# Substitutions in a minibinder directed at a GIY-YIG nuclease family protein

## The starting design

The starting design was a largely helical minibinder of 87 residues, modelled against strands and helices of a GIY-YIG nuclease family protein from Candidatus Dojkabacteria bacterium.

Target sequence: MKQKFFYCYILYSSKLNQSYVGYTSNLKQRLVDHHNNPTRTTARADDWKLVWYASFRSKELAEKFEKYLKTGNGRVFMRKRLIGNLVEVNDNKE

Starting design: QTLEELSFEEQLEFMEALGEVAPDLLPKKIFRKMSRKNRGEFFKMIWRMLSPEEREELIAELRELIKHLSPERAEKVRAVMRVVMGV

The two are predicted to dock like this:
């Protein structure tokens, strides 16, 4: 039986200077979907990049972590601990 | 004991042990942009969110891995387990 994983991920748009937190059981397909059939939020720009993710063996843990990152405290944690070097990524503009 | 009281070598050895027993809890390529301190803080947050069953499984896998490490490396992993996992 194939091992099943669940992902919490962060996209970033330098055009909007905004992050997007998501959850999926299929990260590759979800990224294709954001490109081809974006959500209302990710439709606002065409430069969203995957800047962070973690895989989990537990669906419940991945969902719990995604929900946490969407709270005020979780967004502070995200900026400080997970994606705090986005300025360096944006400065490279390649 | 806190995460800050652990040496760099202890933290590094623990993160390597985690990669051996639970590689999918660690981001691969993107995770390389996180400092070692931030990787540790991420793991502490994950640990707090695990179910009792998931915690027991991880502890058991780490204890099994430790049996195959040199005594010095094993003690470094145990030190972090005591601080972060309470075991």
């Amino acid at each position: 039986m194939k091992q099943k994983f669940f992902y919490c991920y962060i996209l970033y748009s330098s055009k909007l200077n905004q992050s997007y937190v998501g959850y999926t059981s299929n990260l590759k397909q979800r990224l294709v979907d954001h490109h081809n059939n974006p959500t209302r939020t990710t439709a606002r720009a065409d430069d969203w990049k995957l800047v962070w993710y973690a895989s989990f063996r537990s669906k419940e843990l991945a969902e719990k972590f995604e929900k946490y990152l969407k709270t005020g405290n979780g967004r502070v944690f995200m900026r400080k601990r997970l994606i705090g070097n986005l300025v360096e990524v944006n400065d490279n503009k390649e | 004991q806190t995460l800050e009281e652990l040496s760099f070598e202890e933290q590094l050895e623990f993160m390597e042990a985690l990669g051996e027993v639970a590689p999918d809890l660690l981001p691969k390529k993107i995770f390389r942009k996180m400092s070692r301190k931030n990787r540790g803080e991420f793991f502490k947050m994950i640990w707090r969110m695990l179910s009792p069953e998931e915690r027991e499984e991880l502890i058991a896998e780490l204890r099994e891995l430790i049996k195959h490490l040199s005594p010095e490396r094993a003690e470094k992993v145990r030190a972090v387990m005591r601080v972060v996992m309470g075991v």

The binder's third helix laid Phe42, Met45, Ile46 and Met49 across a mostly aromatic surface that included target Trp52, Phe56, Phe65, Tyr68 and Phe77. Earlier in that helix, Lys37, Asn38 and Glu41 gathered around target Arg81. Binder Asp24, Pro27 and Ile30 lay against target Phe5 and the strand from Val51 to Ala54, while binder Met34 and Leu50 met target Leu82 and Leu61, respectively.

All structures and binding outcomes were computed predictions, not measurements. Each trial was built on and compared with the reference, meaning the best design so far.

## Trial 1: Met34 to Trp, Met49 to Ala

With methionine 34 to tryptophan and methionine 49 to alanine, the predicted association with the target deteriorated. Met34 had rested on target Leu82, and Met49 on target Leu61, Lys64, Phe65 and Tyr68. The variant could not be placed reliably. Added bulk in the loop or lost packing on the helix could each have been responsible.

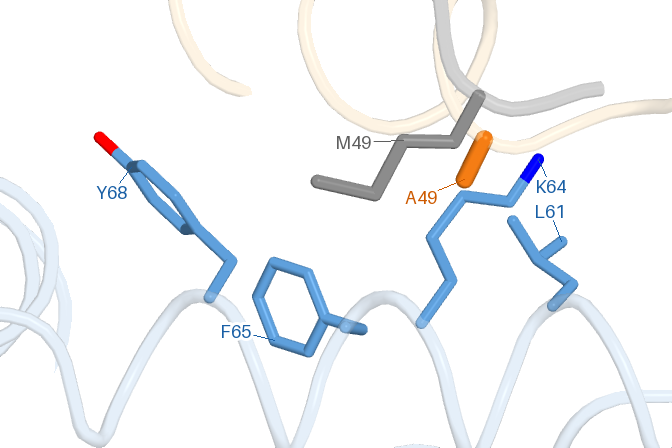
Methionine 49 to alanine, overlaid on the earlier pose, with the old side chain gray, the new one orange and target Leu61, Lys64, Phe65 and Tyr68 blue. Only one of the repeated predictions is pictured each time, with dashes for its possible hydrogen bonds; the text goes by what most predictions agree on, which may be fewer bonds.

## Trial 2: Asp24 to Met, Leu25 to Asn, Lys33 to Ile

Relative to the reference, aspartate 24 to methionine, leucine 25 to asparagine and lysine 33 to isoleucine made the modelled interaction weaker. Asp24 had touched target Phe5, Leu25 had grazed target Ser55, and Lys33 had lacked a consistent partner. No dependable pose emerged, and these light contacts did not explain the loss.

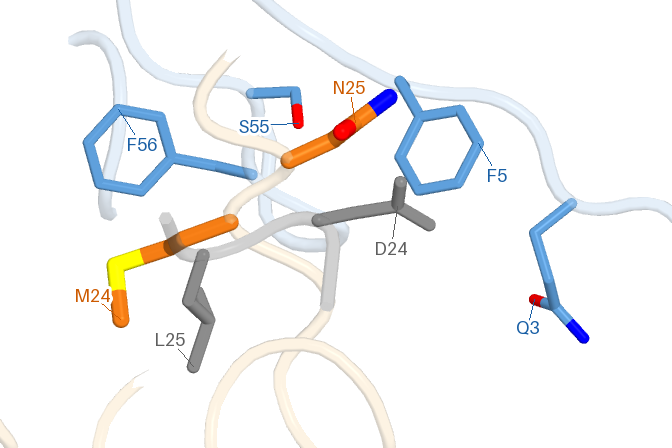
Aspartate 24 to methionine and leucine 25 to asparagine, with target Gln3, Phe5, Ser55 and Phe56.

## Trial 3: Ile30 to Phe, Glu41 to Tyr, Glu57 to Asp

In a word, the prediction for isoleucine 30 to phenylalanine, glutamate 41 to tyrosine and glutamate 57 to aspartate was worse. Ile30 had covered target Val51, Trp52 and Tyr53, and Glu41 had leaned on target Arg81, whereas binder Glu57 had no stable contact. The new rings may have been too bulky, although their placement was uncertain.

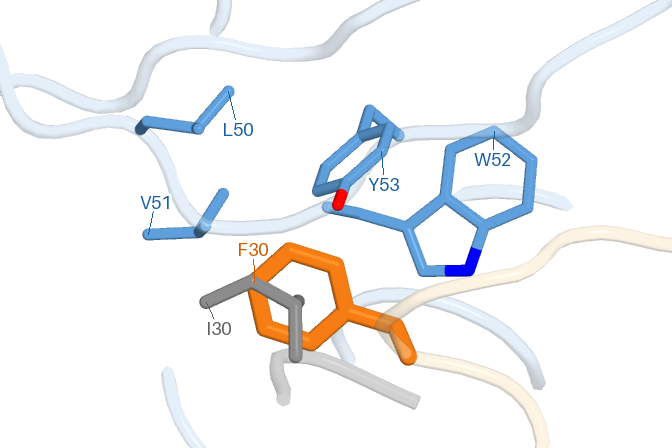
Isoleucine 30 to phenylalanine, with target Leu50, Val51, Trp52 and Tyr53.

## Trial 4: Lys33 to Gly, Met34 to Gln, Asn38 to Tyr

With lysine 33 to glycine, methionine 34 to glutamine and asparagine 38 to tyrosine, the computed association declined. The complex was poorly defined. Possible causes included losing the hydrogen bond from Asn38 to target Arg81, offering a polar amide to target Leu82, and loosening the binder's second helix with glycine.

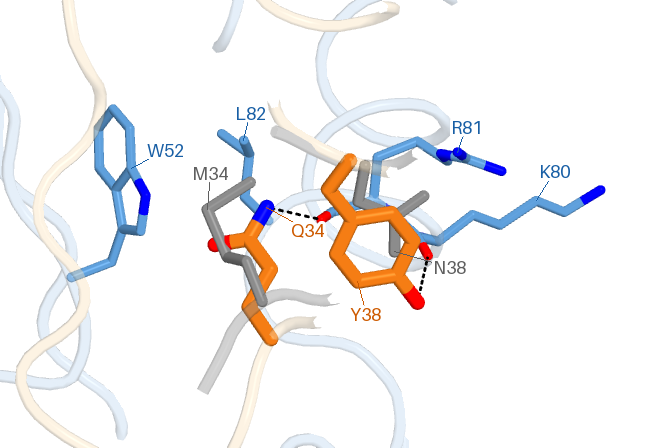
Asparagine 38 to tyrosine and methionine 34 to glutamine, with target Trp52, Lys80, Arg81 and Leu82.

## Trial 5: Met34 to Ser

Methionine 34 to serine alone made the predicted interaction weaker than that of the reference. No trustworthy pose remained. Serine is short and polar, so it probably could not replace the nonpolar contact that methionine had made with target Leu82.

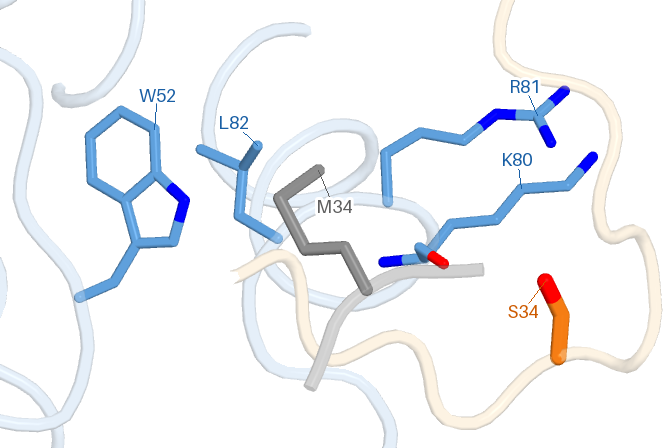
Methionine 34 to serine, overlaid on the earlier pose, with target Trp52, Lys80, Arg81 and Leu82.

## Trial 6: Lys37 to Ile, Glu41 to Trp, Met49 to Pro

The prediction for lysine 37 to isoleucine, glutamate 41 to tryptophan and methionine 49 to proline was, in short, far worse. Any relief of repulsion between Lys37 and target Arg81 was evidently outweighed, and the binder found no clear position. Proline may have distorted the helix end while removing Met49's packing, and tryptophan may have crowded target Arg81.

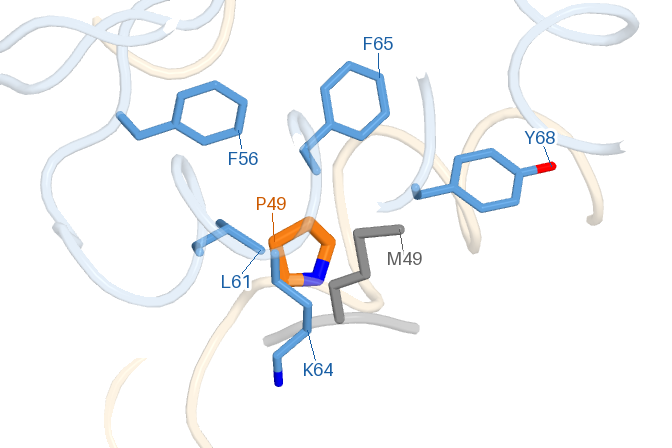
Methionine 49 to proline, overlaid on the earlier pose, with target Phe56, Leu61, Lys64, Phe65 and Tyr68.

## Trial 7: Leu25 to Tyr

With leucine 25 to tyrosine, the modelled association deteriorated. Leucine had only brushed target Ser55, and the variant gave no reliable arrangement, so the contacts left this result unexplained.

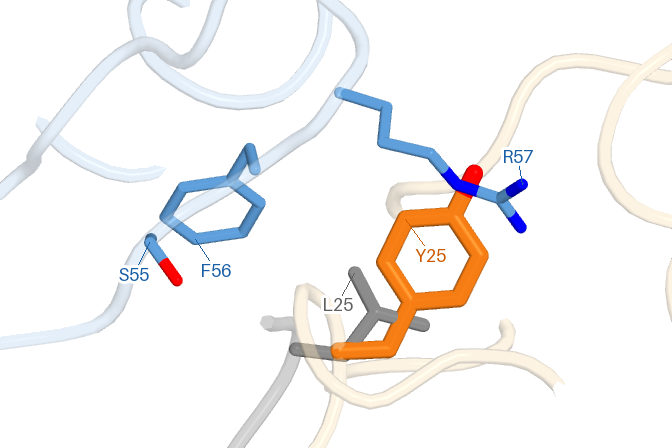
Leucine 25 to tyrosine, overlaid on the earlier pose, with target Ser55, Phe56 and Arg57.

## Trial 8: Glu41 to Asp

Compared with the reference, glutamate 41 to aspartate weakened the predicted interaction. Glutamate had lain against target Arg81, whereas the variant's pose was uncertain. Aspartate keeps the charge but is shorter and less suited to helices, suggesting that reach or helix stability mattered.

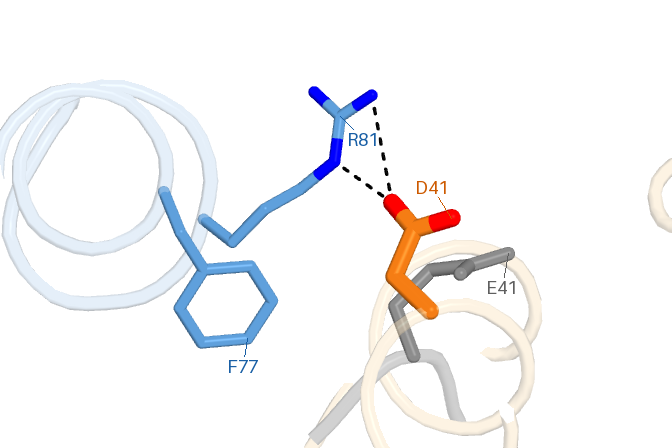
Glutamate 41 to aspartate, with target Phe77 and Arg81.

## Trial 9: Met49 to Ser, Leu50 to Phe, Glu57 to Arg

The computed verdict on methionine 49 to serine, leucine 50 to phenylalanine and glutamate 57 to arginine was far worse. Met49 and Leu50 had both covered target Leu61, with Met49 extending to target Phe65 and Tyr68. No convincing complex formed. Lost methionine packing was again plausible, but could not be separated from the accompanying substitutions.

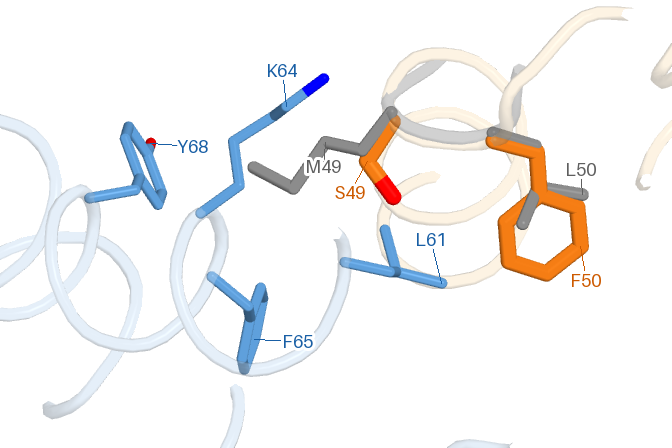
Methionine 49 to serine and leucine 50 to phenylalanine, overlaid on the earlier pose, with target Leu61, Lys64, Phe65 and Tyr68.

## Trial 10: Asp24 to Val, Leu25 to Tyr

With aspartate 24 to valine and leucine 25 to tyrosine, the predicted association improved greatly, and this variant became the reference. The binder shifted: where Asp24 had met target Phe5, Val24 lay against target Phe56. Binder Tyr25 and Pro23 formed backbone-to-backbone hydrogen bonds with target Ser55 and Arg57, respectively. Pro23 also reached target Leu61, and binder Leu26 met target Trp52.

Because the tyrosine alone had been unfavorable, valine made the difference in this pairing. Its nonpolar, branched side chain favors an extended backbone and may have helped align the loop with the target strand.

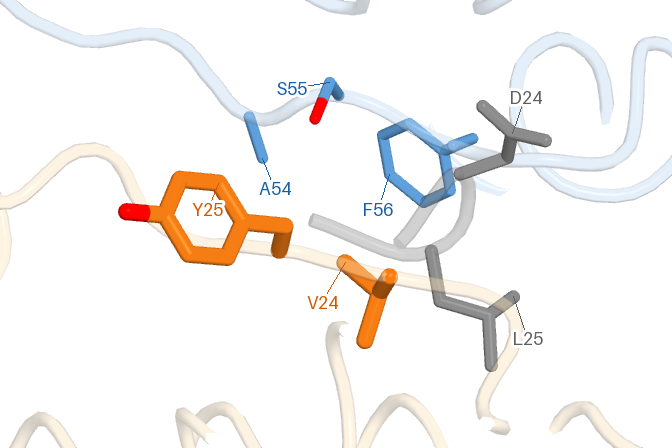
Aspartate 24 to valine and leucine 25 to tyrosine, with the old binder overlaid on the new pose beside target Ala54, Ser55 and Phe56.

## Trial 11: Ala22 to Leu, Pro27 to Asp, Phe42 to Gln

Against the new reference, alanine 22 to leucine, proline 27 to aspartate and phenylalanine 42 to glutamine made the modelled interaction much weaker. Ala22 had skimmed target Arg57, Pro27 had rested on target Tyr53, and Phe42 had spanned target Trp52 and Phe65. The pose became unreliable, perhaps because polar replacements suited these aromatic partners poorly.

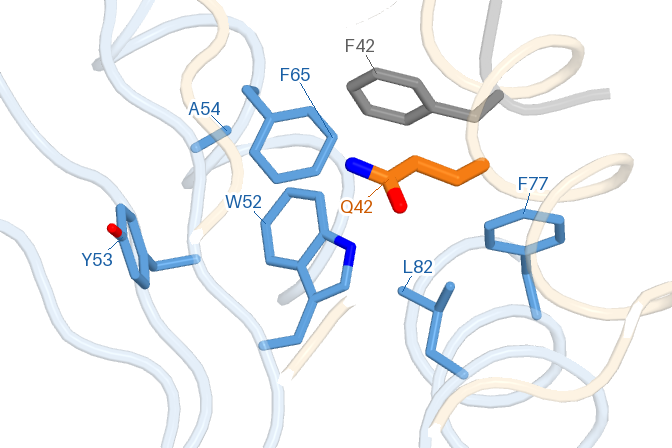
Phenylalanine 42 to glutamine, with target Trp52, Tyr53, Ala54, Phe65, Phe77 and Leu82.

## Trial 12: Leu50 to Met

In a word, the prediction for leucine 50 to methionine was better, and the substitution was carried forward. Methionine kept the contact with target Leu61, while binder Pro23 lost its own. A flexible, unbranched chain may have fitted more comfortably, but the contacts alone did not explain the gain.

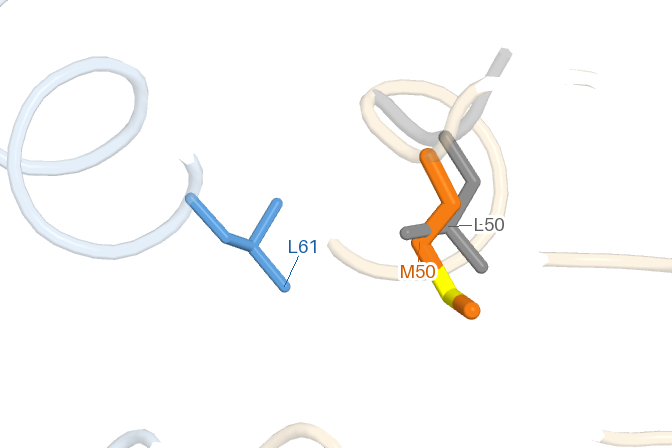
Leucine 50 to methionine, with target Leu61.

## Trial 13: Leu26 to Met, Lys33 to Ile, Asn38 to Glu

With leucine 26 to methionine, lysine 33 to isoleucine and asparagine 38 to glutamate, the computed association deteriorated sharply. In the reference, Leu26 touched target Trp52, Lys33 touched target Leu86, and Asn38 hydrogen-bonded to target Arg81 and the backbone of target Lys80. The variant could not be positioned with confidence. Glutamate lacks asparagine's hydrogen-bond donor, which may have contributed.

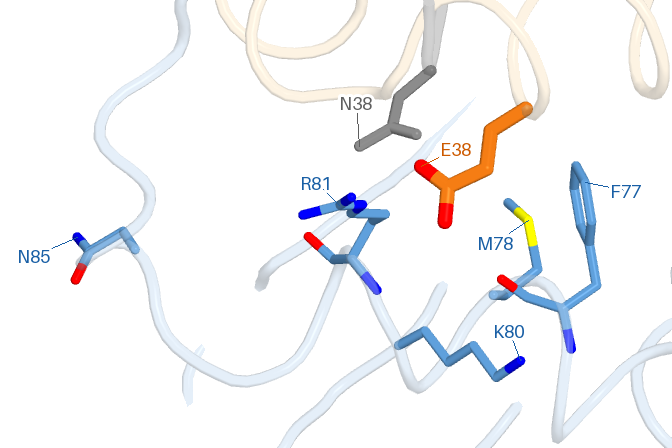
Asparagine 38 to glutamate, with target Phe77, Met78, Lys80, Arg81 and Asn85.

## Trial 14: Ile46 to Leu

Relative to the reference, isoleucine 46 to leucine made the predicted interaction weaker. Leucine retained target Phe65 but lost target Phe56. Binder Met49 also stopped packing against target Lys64, although binder Leu26 gained target Ala54. Since the two side chains are isomers, the position of the branch probably governed the fit.

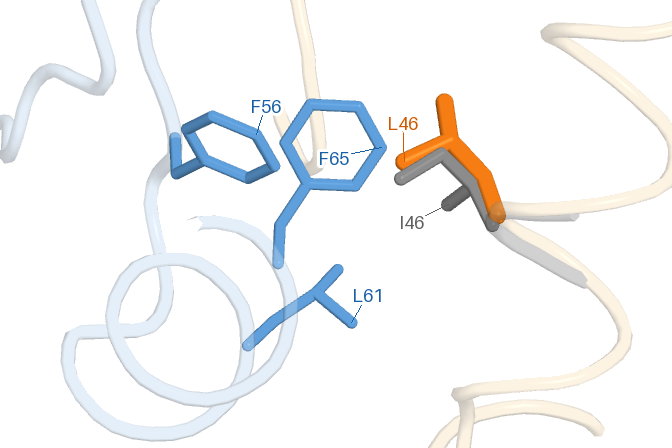
Isoleucine 46 to leucine, with target Phe56, Leu61 and Phe65.

## Trial 15: Tyr25 to Lys, Asn38 to Asp, Met45 to Glu

Taken together, tyrosine 25 to lysine, asparagine 38 to aspartate and methionine 45 to glutamate were predicted to be worse. Lys25 kept the backbone pairing with target Ser55 and added hydrogen bonding there. Asp38 formed a salt bridge with target Arg81 but gave up the bond to the target Lys80 backbone. Glu45 still met target Tyr68 and Phe77, where burying a charge was probably costly. Binder Met34 and Phe42 both lost target Leu82, while binder Pro23 and Lys37 gained target Leu61 and Arg81, respectively.

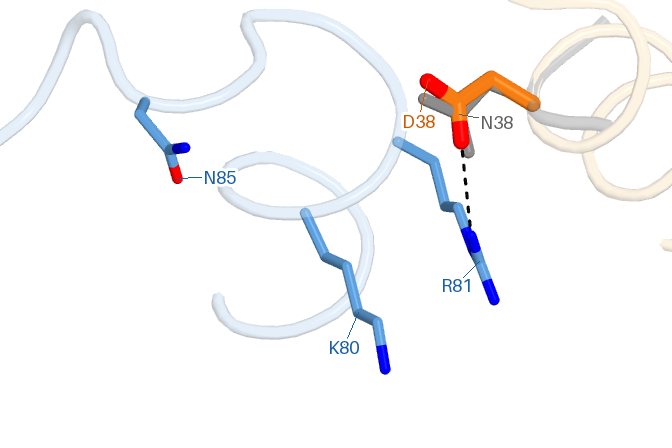
Asparagine 38 to aspartate, with target Lys80, Arg81 and Asn85.

## Trial 16: Tyr25 to Leu, Glu41 to Gln

With tyrosine 25 to leucine and glutamate 41 to glutamine, the predicted association seemed to hold, and the reference was retained. Leu25 preserved the backbone bond with target Ser55, Gln41 still lay on target Arg81, and the backbone of binder Ala22 gained a bond to target Arg57. Unless their effects cancelled, neither the ring at 25 nor the charge at 41 was essential.

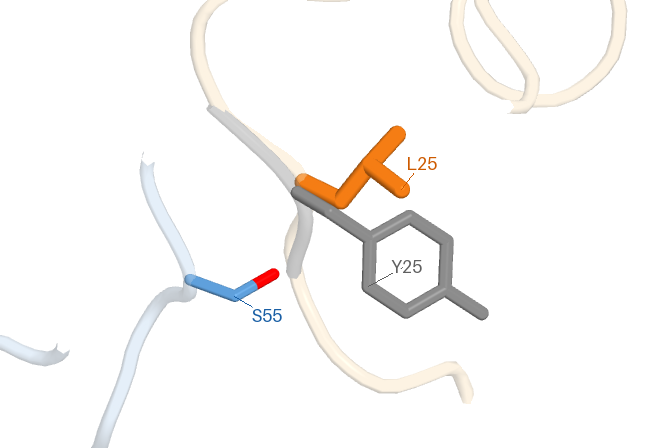
Tyrosine 25 to leucine, with target Ser55.

## Trial 17: Leu26 to Ile, Pro27 to Val, Met34 to Trp

Leucine 26 to isoleucine, proline 27 to valine and methionine 34 to tryptophan made the modelled interaction far weaker than that of the reference. The original residues had met target Trp52, Tyr53 and Leu82, respectively, and their replacements yielded no credible pose. All remained hydrophobic, pointing to shape or loop conformation as the likelier problem.

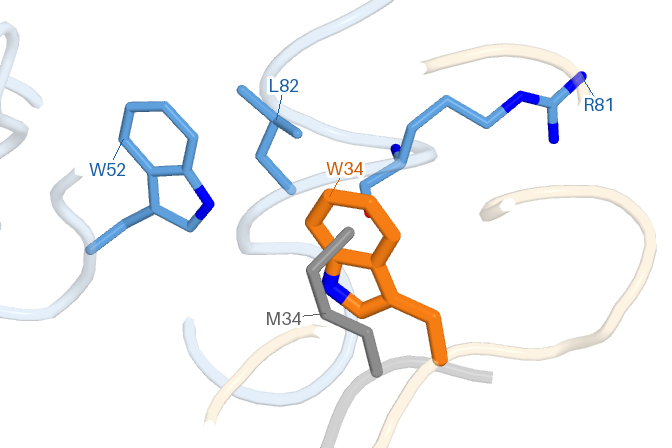
Methionine 34 to tryptophan, with target Trp52, Arg81 and Leu82.

## Trial 18: Thr2 to Ser, Ala22 to Gly, Gly40 to Ala

The computed verdict on threonine 2 to serine, alanine 22 to glycine and glycine 40 to alanine was better, and all three entered the reference. Where Ala22 had scarcely reached target Arg57, the backbones of binder Leu18, Gly19 and Gly22 now hydrogen-bonded to it, and binder Pro23 regained target Leu61. Positions 2 and 40 had no persistent target contact before or after. Glycine may have let the chain turn around the arginine, and alanine may have steadied the third helix, but neither was tested alone.

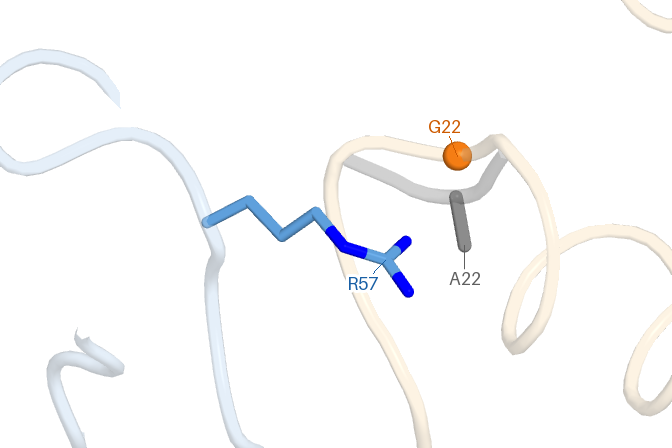
Alanine 22 to glycine, with target Arg57.

## Trial 19: Pro23 to Arg, Met49 to Val

With proline 23 to arginine and methionine 49 to valine, the predicted association deteriorated. Arg23 made only glancing contacts, and the backbone bonds from binder positions 18, 19, 22 and 23 to target Arg57 disappeared. Val49 hardly reached target Leu61, Lys64 and Tyr68. A new salt bridge from binder Glu54 to target Lys64, and contact between binder Leu26 and target Ala54, did not compensate. Proline's rigidity and methionine's length may both have been missed.

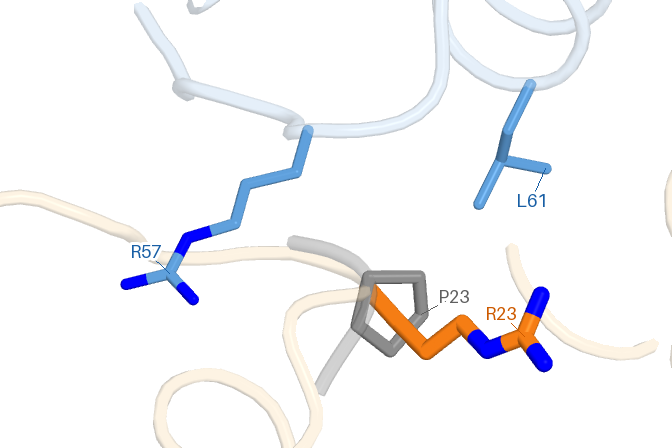
Proline 23 to arginine, with target Arg57 and Leu61.

## The resulting design

The best design came from trial 18 and was predicted to bind far better than the start, with a confidently modelled interface. It carried threonine 2 to serine, alanine 22 to glycine, aspartate 24 to valine, leucine 25 to tyrosine, glycine 40 to alanine and leucine 50 to methionine.

Final sequence: QSLEELSFEEQLEFMEALGEVGPVYLPKKIFRKMSRKNRAEFFKMIWRMMSPEEREELIAELRELIKHLSPERAEKVRAVMRVVMGV

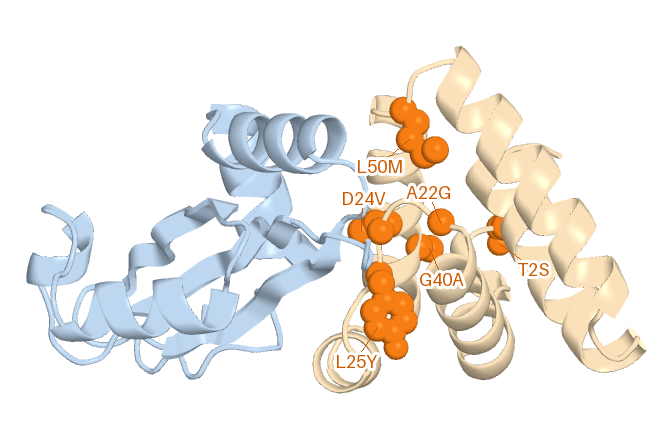
The final complex, with the target pale blue, the binder pale orange and side chains that differ from the start as orange spheres.

## What the target wants from a binder

The predictions favored a closely fitted hydrophobic face on the binder: Phe42 against target Trp52, Phe65 and Leu82, Met45 against Tyr68 and Phe77, Ile46 against Phe56 and Phe65, and Met49 against Lys64, Phe65 and Tyr68. Flexible methionines at binder positions 34 and 50 suited target Leu82 and Leu61.

They also favored a loop whose backbone bonded to target Ser55 and Arg57, with glycine at 22, proline at 23 and valine at 24, followed by nonpolar Leu26 and Pro27. Once the loop was seated, position 25 appeared to accept tyrosine or leucine. Beside target Arg81, the preferred residues were asparagine at 38 and glutamate, or probably glutamine, at 41.

The clearest changes to avoid, each tested alone, were serine at 34, aspartate at 41 and leucine at 46. Combined substitutions argued less directly against shortening Met49, replacing Pro23 or Pro27, adding bulk at 30 or 34, and placing polar groups at 42 or 45. New salt bridges did not rescue predicted binding where packing and backbone hydrogen bonds were lost.